The surface covered by this 91-residue minibinder combines a helical stretch with the exposed edge of a neighbouring strand, on a bacterial DUF1330 domain-containing protein. All structures and binding effects here are model predictions, and experiments might show something different.

Target sequence: MTLVVILTVRCEALDAFRAYERKAAAVMARYGGAIERTVVTAPDGAGLTLKEIHLVTFPDEQAFSAYRGDAELGEVAHLRGASVVHTEILRGEEGPDYHVAPV

Starting binder: GKVTFERFKVSKGDISIELDMYIGLDMVVVFFTDQNGKEFALNVDTSDENLEEELKDLIEEKKGFFSEEVIEFMYENLDKFVKIIEKVKKR

Predicted starting complex, target first:
Amino acid sequence: MTLVVILTVRCEALDAFRAYERKAAAVMARYGGAIERTVVTAPDGAGLTLKEIHLVTFPDEQAFSAYRGDAELGEVAHLRGASVVHTEILRGEEGPDYHVAPV
Amino acid sequence: GKVTFERFKVSKGDISIELDMYIGLDMVVVFFTDQNGKEFALNVDTSDENLEEELKDLIEEKKGFFSEEVIEFMYENLDKFVKIIEKVKKR
């Protein structure tokens, strides 16, 4: 199971967000989950938020649901609250490999 | 104290709202699924003594982000969300 997680993050709280995500990644691993790839955007025109896009994998929906209820994730949830404005989640699967070697 | 977790979900057709409640912290993560199957999450600080007003303000702030159908469903269930959150905070 593959998720595209699009987080809108407060620029002033980026360190708190990164601390949250490091813990979240460790917690995910207990449920067979992983953050496979991350992309960060430039700040918005007002300099207030940026987006971080995560490709996240879990074995199944039950693993993702259980991960969200983990007590250690709960212990850092305030870091998420301080840093993340909202989150968009797209459910999908890994697509074709379009990689082309440089000429 | 120890942080525990409870979940509450309501649905209307393809639209759903799920509360992930972190008991022991004053925070709820609200997961939404819109009529197109698109999913969102918001963090809600539940420490304020007037939770109903805080939830209303959040919904109004996010009107441009969510579809009208999701906003309407949030308002239809607002009283239930307030009651559930307050009940679990008292445990």

Each trial edits the binder and is compared with the incumbent, the best design so far, which is initially the starting binder.

Trial 1. What follows from R7Y and L42N, where R7 on strand 1 hydrogen-bonds to target S65 and L42 on strand 4 rests against target H86?

Result: The variant is a far poorer predicted binder. It has no reliable pose, so the loss cannot be traced to either contact.

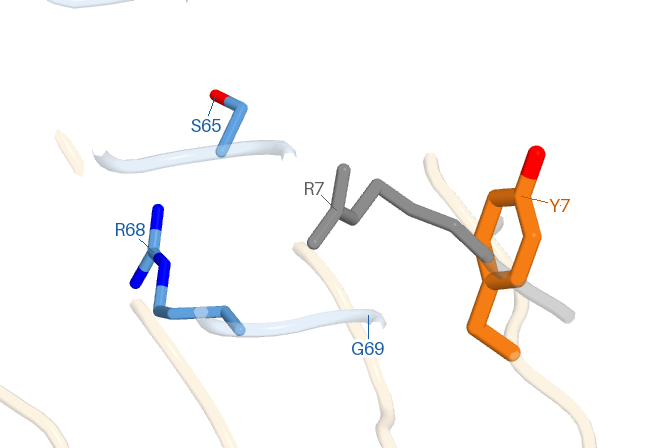
R7Y beside target S65, R68 and G69, with the old side chain gray, the new one orange and target residues blue. The close-ups each come from a single predicted structure, whose polar contacts are dashed; the text goes by what most predictions agree on, which may be fewer bonds.

Trial 2. E18 and D20 on binder strand 2 both form salt bridges with target R68. What do E18A and D20P do?

Result: They are expected to reduce affinity, and the binder's placement becomes uncertain. Both charges are removed, and proline, lacking a backbone amide hydrogen, may also disturb the sheet.

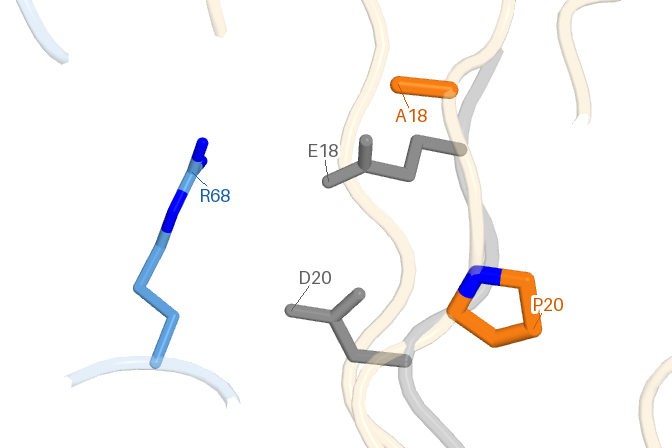
D20P and E18A with target R68.

Trial 3. Y22 on binder strand 2 bonds to the backbone of target R68 and touches G74, while E39 on strand 4 pairs with target I89 and forms a salt bridge with R91. How do Y22D and E39D fare?

Result: The pair greatly underperforms in silico, and no dependable pose emerges. Aspartate may be too small to replace the ring or match glutamate's reach.

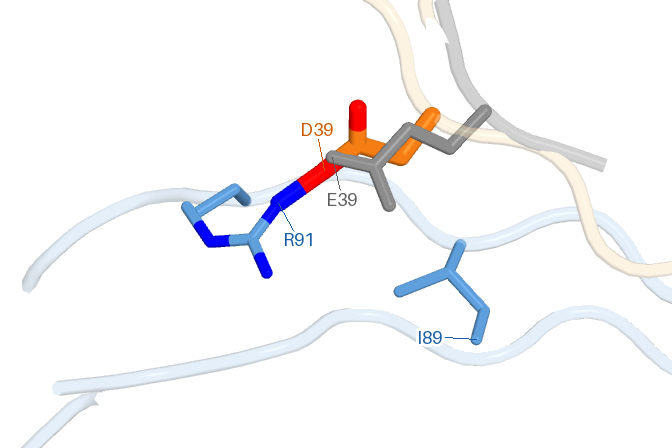
E39D with target I89 and R91.

Trial 4. What about M27P and A41S, where loop residue M27 touches target A77 and A41 on strand 4 pairs with the backbone of target T87?

Result: This design is predicted to bind much more tightly and becomes the incumbent. The pose shifts: P27 meets target G81, and S41 adds hydrogen bonds to the backbone and side chain of target T87. Binder L25 now reaches target A77, while binder E18 loses its salt bridge. A stiffer loop, the new hydroxyl or both could be responsible.

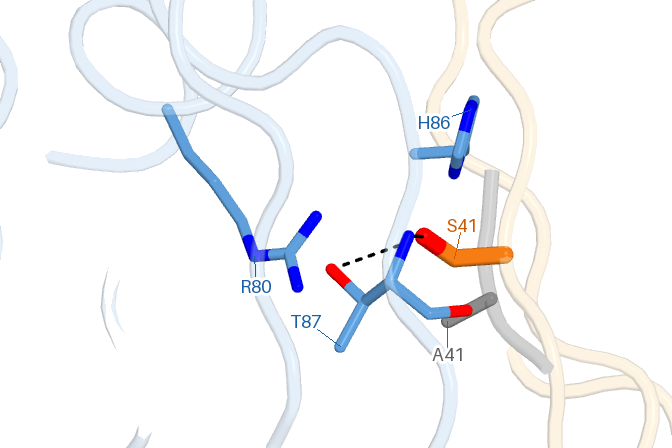
A41S with target R80, H86 and T87.

Trial 5. Binder Y22 keeps its backbone bond and now lies against target L73 and A77, while V29 on strand 3 grazes target R80 and G81. What comes of Y22D with V29T?

Result: The combination is predicted to be strongly deleterious, with no trustworthy pose. Y22D is shared with trial 3, which casts suspicion on losing the ring without isolating it.

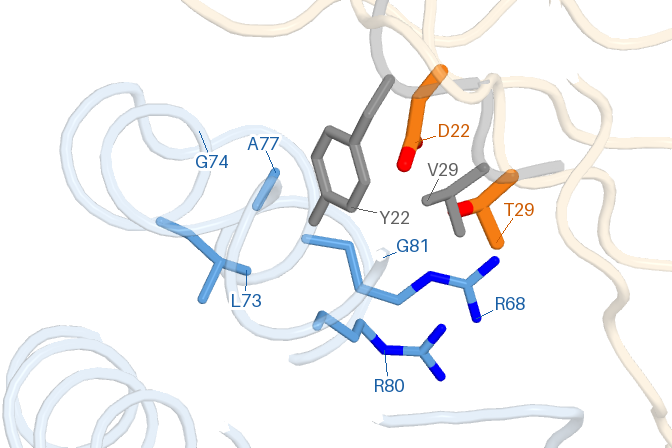
Y22D and V29T with target R68, L73, A77, R80 and G81.

Trial 6. T33 on binder strand 3 and N36 in the next loop both skim target R91, and T33 also skims target R68. How do T33D and N36Y compare?

Result: They make a poorer predicted binder. Neither new residue holds a lasting contact. Binder strand 4 gains contacts, but binder F5 leaves target R68 and G69, suggesting an unfavorable trade across the interface.

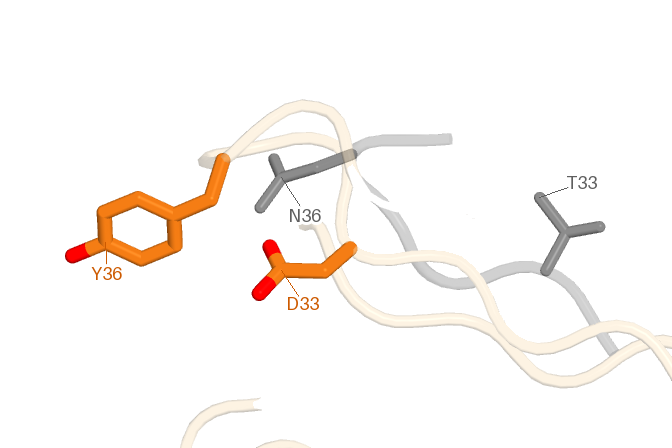
T33D and N36Y, with the old binder laid onto the new pose.

Trial 7. What is the effect of the loop edits L25M and F66L, where L25 rests on target A77 and H78 and F66 has no persistent target contact?

Result: They are expected to enhance affinity, and both pass into the incumbent. M25 touches the same residues as leucine, while binder Y22 loses target L73 and binder S41 loses a bond to target T87. These contacts do not explain the gain.

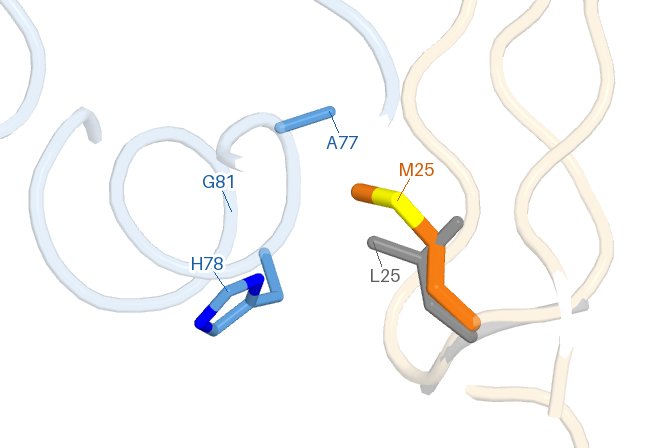
L25M with target A77, H78 and G81.

Trial 8. Binder R7 bonds to target S65, and F40 on strand 4 brushes target T87 and E88. What happens with R7P and F40Y?

Result: The variant is predicted to bind far more weakly and cannot be placed reliably. Proline within strand 1 seems a likelier cause than the added hydroxyl, though the two are untested separately.

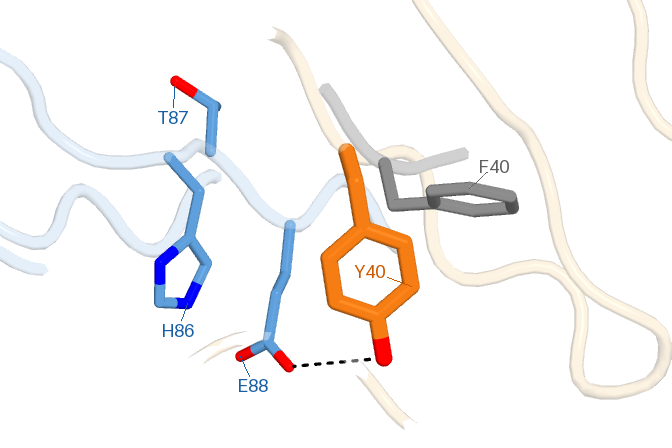
F40Y with target H86, T87 and E88.

Trial 9. What do D20P and Y22L bring, given that both old residues engage target R68 and Y22 also covers target A77?

Result: They give a much poorer predicted binder with an unresolved pose. Neither new side chain can hydrogen-bond, and proline may distort strand 2.

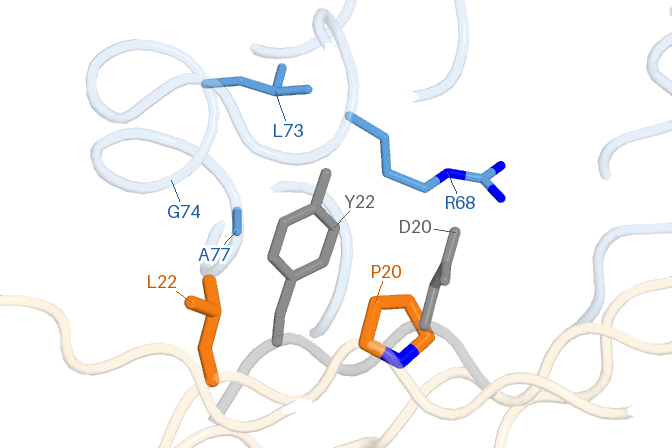
Y22L and D20P laid onto the earlier pose, with target R68, L73, G74 and A77.

Trial 10. Binder D20 forms a salt bridge with target R68, and binder P27 sits against target G81. How do D20A and P27I fare?

Result: They are expected to reduce affinity sharply. A20 makes no lasting contact, I27 only grazes target A77, H78 and G81, and binder R7 loses target S65. Removing a polar partner for the target arginine and loosening the loop may both contribute.

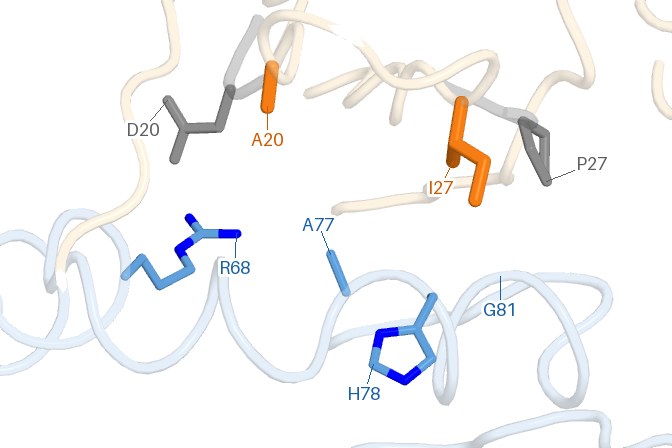
P27I and D20A with target R68, A77, H78 and G81.

Trial 11. What about Y22A and F40H, where Y22 contacts target R68 and A77 and F40 lightly touches target T87 and E88?

Result: The design underperforms in silico by a wide margin, without a reliable pose. Alanine offers neither tyrosine's broad surface nor its hydroxyl, a plausible cause, although F40H may contribute.

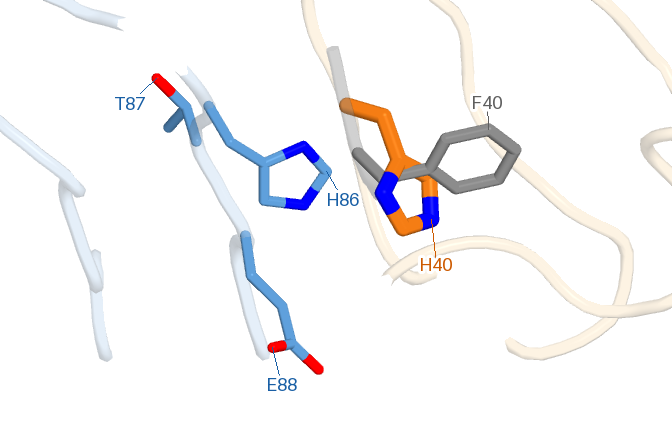
F40H with target H86, T87 and E88.

Trial 12. Binder T33 skims target R91, while binder E39 pairs with target I89 and forms salt bridges with R68 and R91. What follows from T33S and E39D?

Result: The edits are predicted to be deleterious. S33 keeps threonine's light contact, and D39 retains target R68 and I89 but loses R91. The shorter acid probably cannot span both arginines.

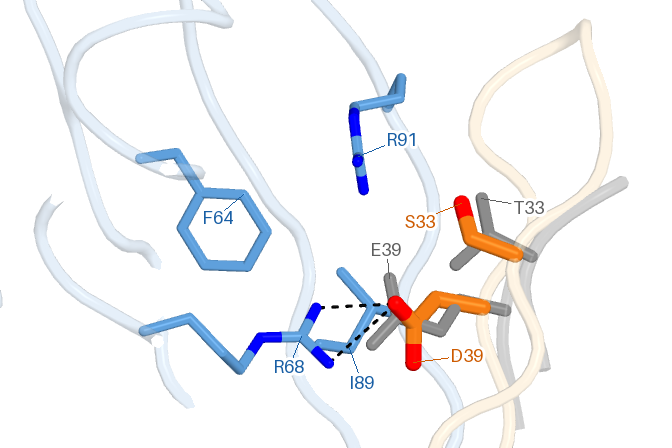
E39D and T33S with target F64, R68, I89 and R91.

Trial 13. On binder strand 4, the G37 backbone bonds to target R91 and K38 leans on target L90. What do G37Q and K38V do?

Result: This is a far poorer predicted binder. Q37 bonds to target I89 and R91, V38 hardly reaches target T87 and E88, and binder E39 loses its salt bridge to target R68. The strand pairing appears to slip, perhaps at the cost of that charge pair.

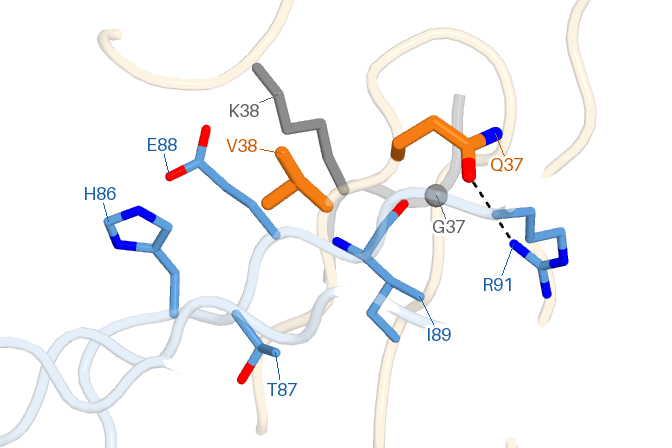
G37Q and K38V with target T87, E88, I89 and R91, the old binder laid onto the new pose.

Trial 14. How do M25V and E39R compare, where M25 touches target A77 and H78 and E39 bridges target R68 and R91?

Result: The variant is predicted to bind much more weakly. V25 keeps the same partners. R39 finds a salt bridge with target E61 but sits near target R68, so charge repulsion is a likely contributor.

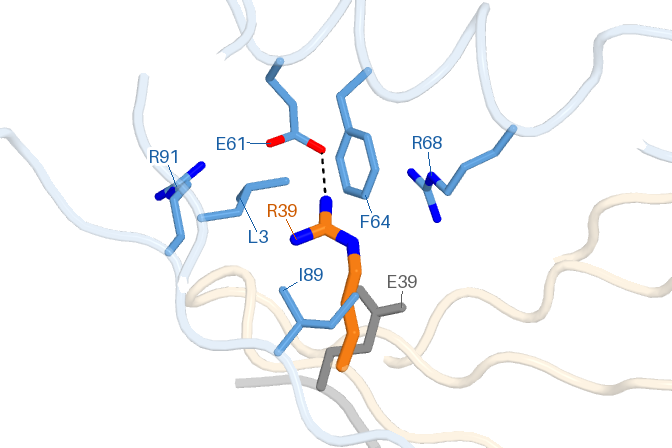
E39R with target E61, F64, R68, I89 and R91.

Trial 15. Binder M25 touches target A77 and H78, and N43 on strand 4 bonds to the backbone of target V84. What comes of M25Q and N43S?

Result: The pair outperforms in silico and is carried into the incumbent. Q25 only brushes target G74, E75 and H78, and S43 grazes target G81, which hardly explains the gain. A changed strand alignment may matter: binder E39 now pairs with target T87 and bridges target R68 and R80.

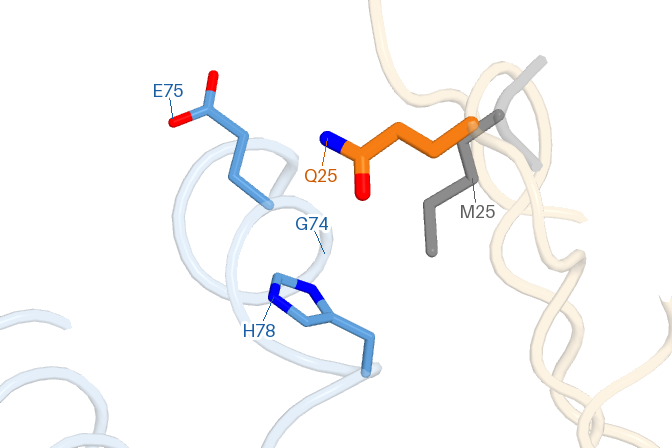
M25Q with target G74, E75 and H78, the old binder laid onto the new pose.

Trial 16. What happens with Y22E and E39R, where Y22 contacts target R68, G74 and A77 and E39 bridges target R68 and R80?

Result: They are predicted to be strongly deleterious, leaving no dependable pose. Losing the ring and bringing positive charge toward the arginines could each be costly.

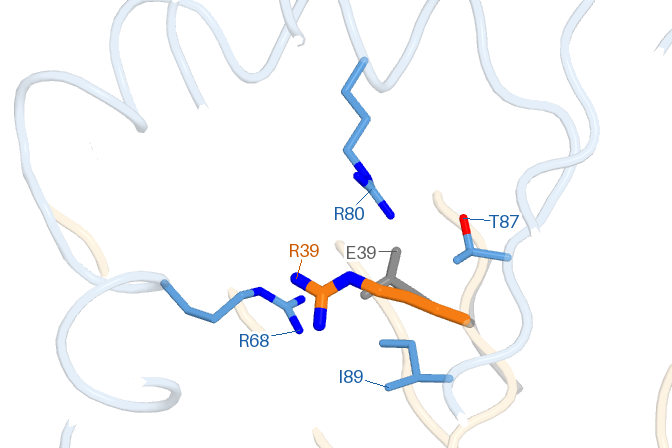
E39R laid onto the earlier pose, with target R68, R80, T87 and I89.

Trial 17. F31 on binder strand 3 lies against target R80, which shares binder E39 with target R68. What is the effect of F31Y and E39Q?

Result: The pair is predicted to be neutral, and the incumbent stays. Y31 adds bonds to the backbone of target A77 and G81, while Q39 hydrogen-bonds to target R80 and keeps the strand pairing. These bonds may offset the lost salt bridges.

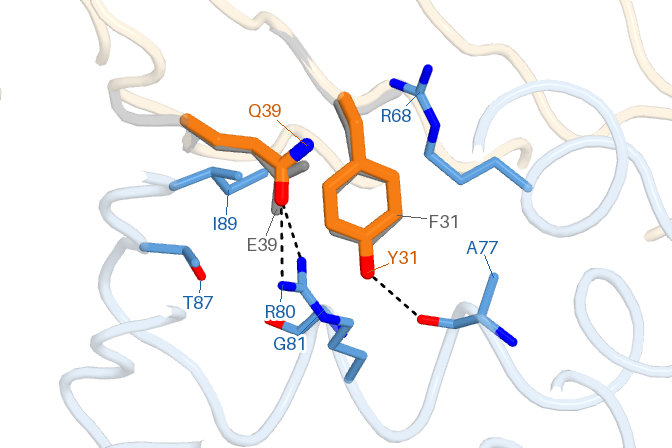
E39Q and F31Y with target R68, A77, R80, G81 and T87.

Trial 18. How do R7S and D20S fare, where R7 bonds to target S65 and D20 forms a salt bridge with target R68?

Result: Predicted affinity is about unchanged, and neither edit is kept. S7 has no lasting contact, but S20 hydrogen-bonds to target R68, suggesting that a small polar partner can suffice here.

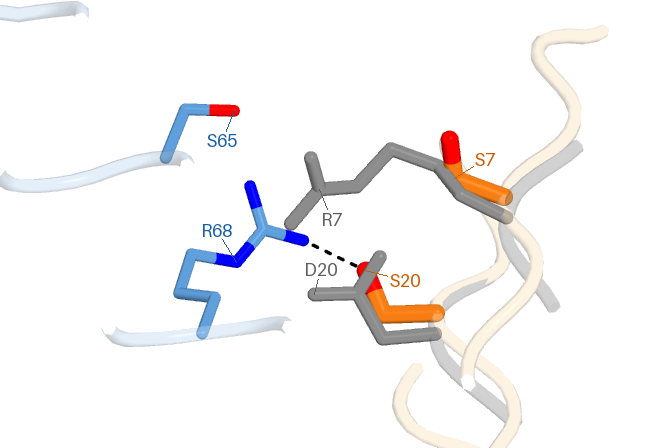
R7S and D20S with target S65 and R68.

Trial 19. On binder helix 1, K62 bonds to the backbone of target V85 and F65 rests on target H86. What about K62H and F65L?

Result: The variant is a poorer predicted binder, despite added contacts along strand 4. Both new residues touch target H86, but the bond to target V85 is gone. That loss, or the missing phenyl ring, may be the reason.

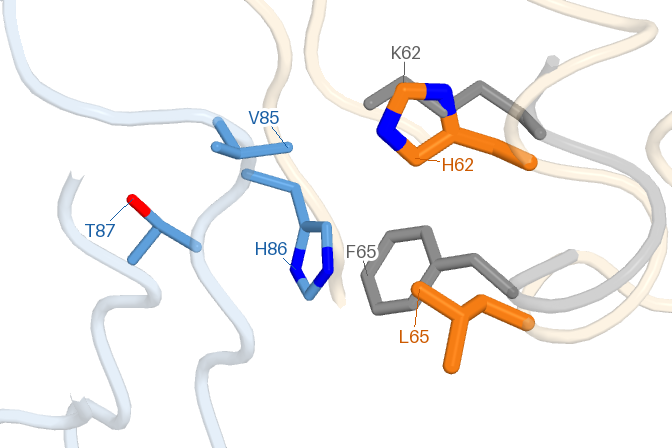
K62H and F65L with target V85, H86 and T87.

The best design overall comes from trial 15. It carries L25Q, M27P, A41S, N43S and F66L relative to the start, and is a far better predicted binder with a confidently modelled interface.

Final binder: GKVTFERFKVSKGDISIELDMYIGQDPVVVFFTDQNGKEFSLSVDTSDENLEEELKDLIEEKKGFLSEEVIEFMYENLDKFVKIIEKVKKR

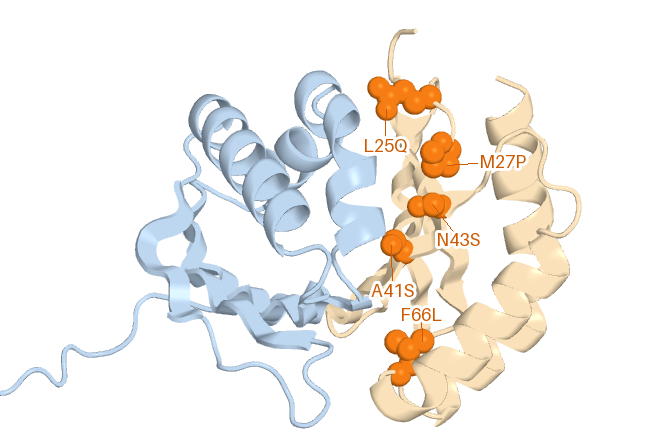
The final complex, with the target pale blue, the binder pale orange and side chains that differ from the start as orange spheres.

What does this target want from a binder? The predictions favor backbone pairing along its exposed strand, with binder G37 and E39 facing target I89 and T87, and polar partners for its arginines. Glutamate suits binder position 39, though glutamine is tolerated alongside F31Y. Aspartate suits position 20, though serine is tolerated alongside R7S.

Against the target's helical stretch, the predictions favor binder Y22, which provides both packing and a hydrogen bond; every variant replacing it fares far worse, although always with a second edit. Binder F5, F31 and F65 add aromatic packing, and K62 reaches the target backbone. P27 with S41 brings the largest predicted gain, and Q25 with S43 a further one, with credit belonging to each pair.

The predictions argue against proline in binder strands 1 and 2, a shortened or positive side chain at position 39, and replacing G37 and K38 with glutamine and valine. Extra contacts alone are a poor guide, since several variants gain them and are still predicted to bind more weakly.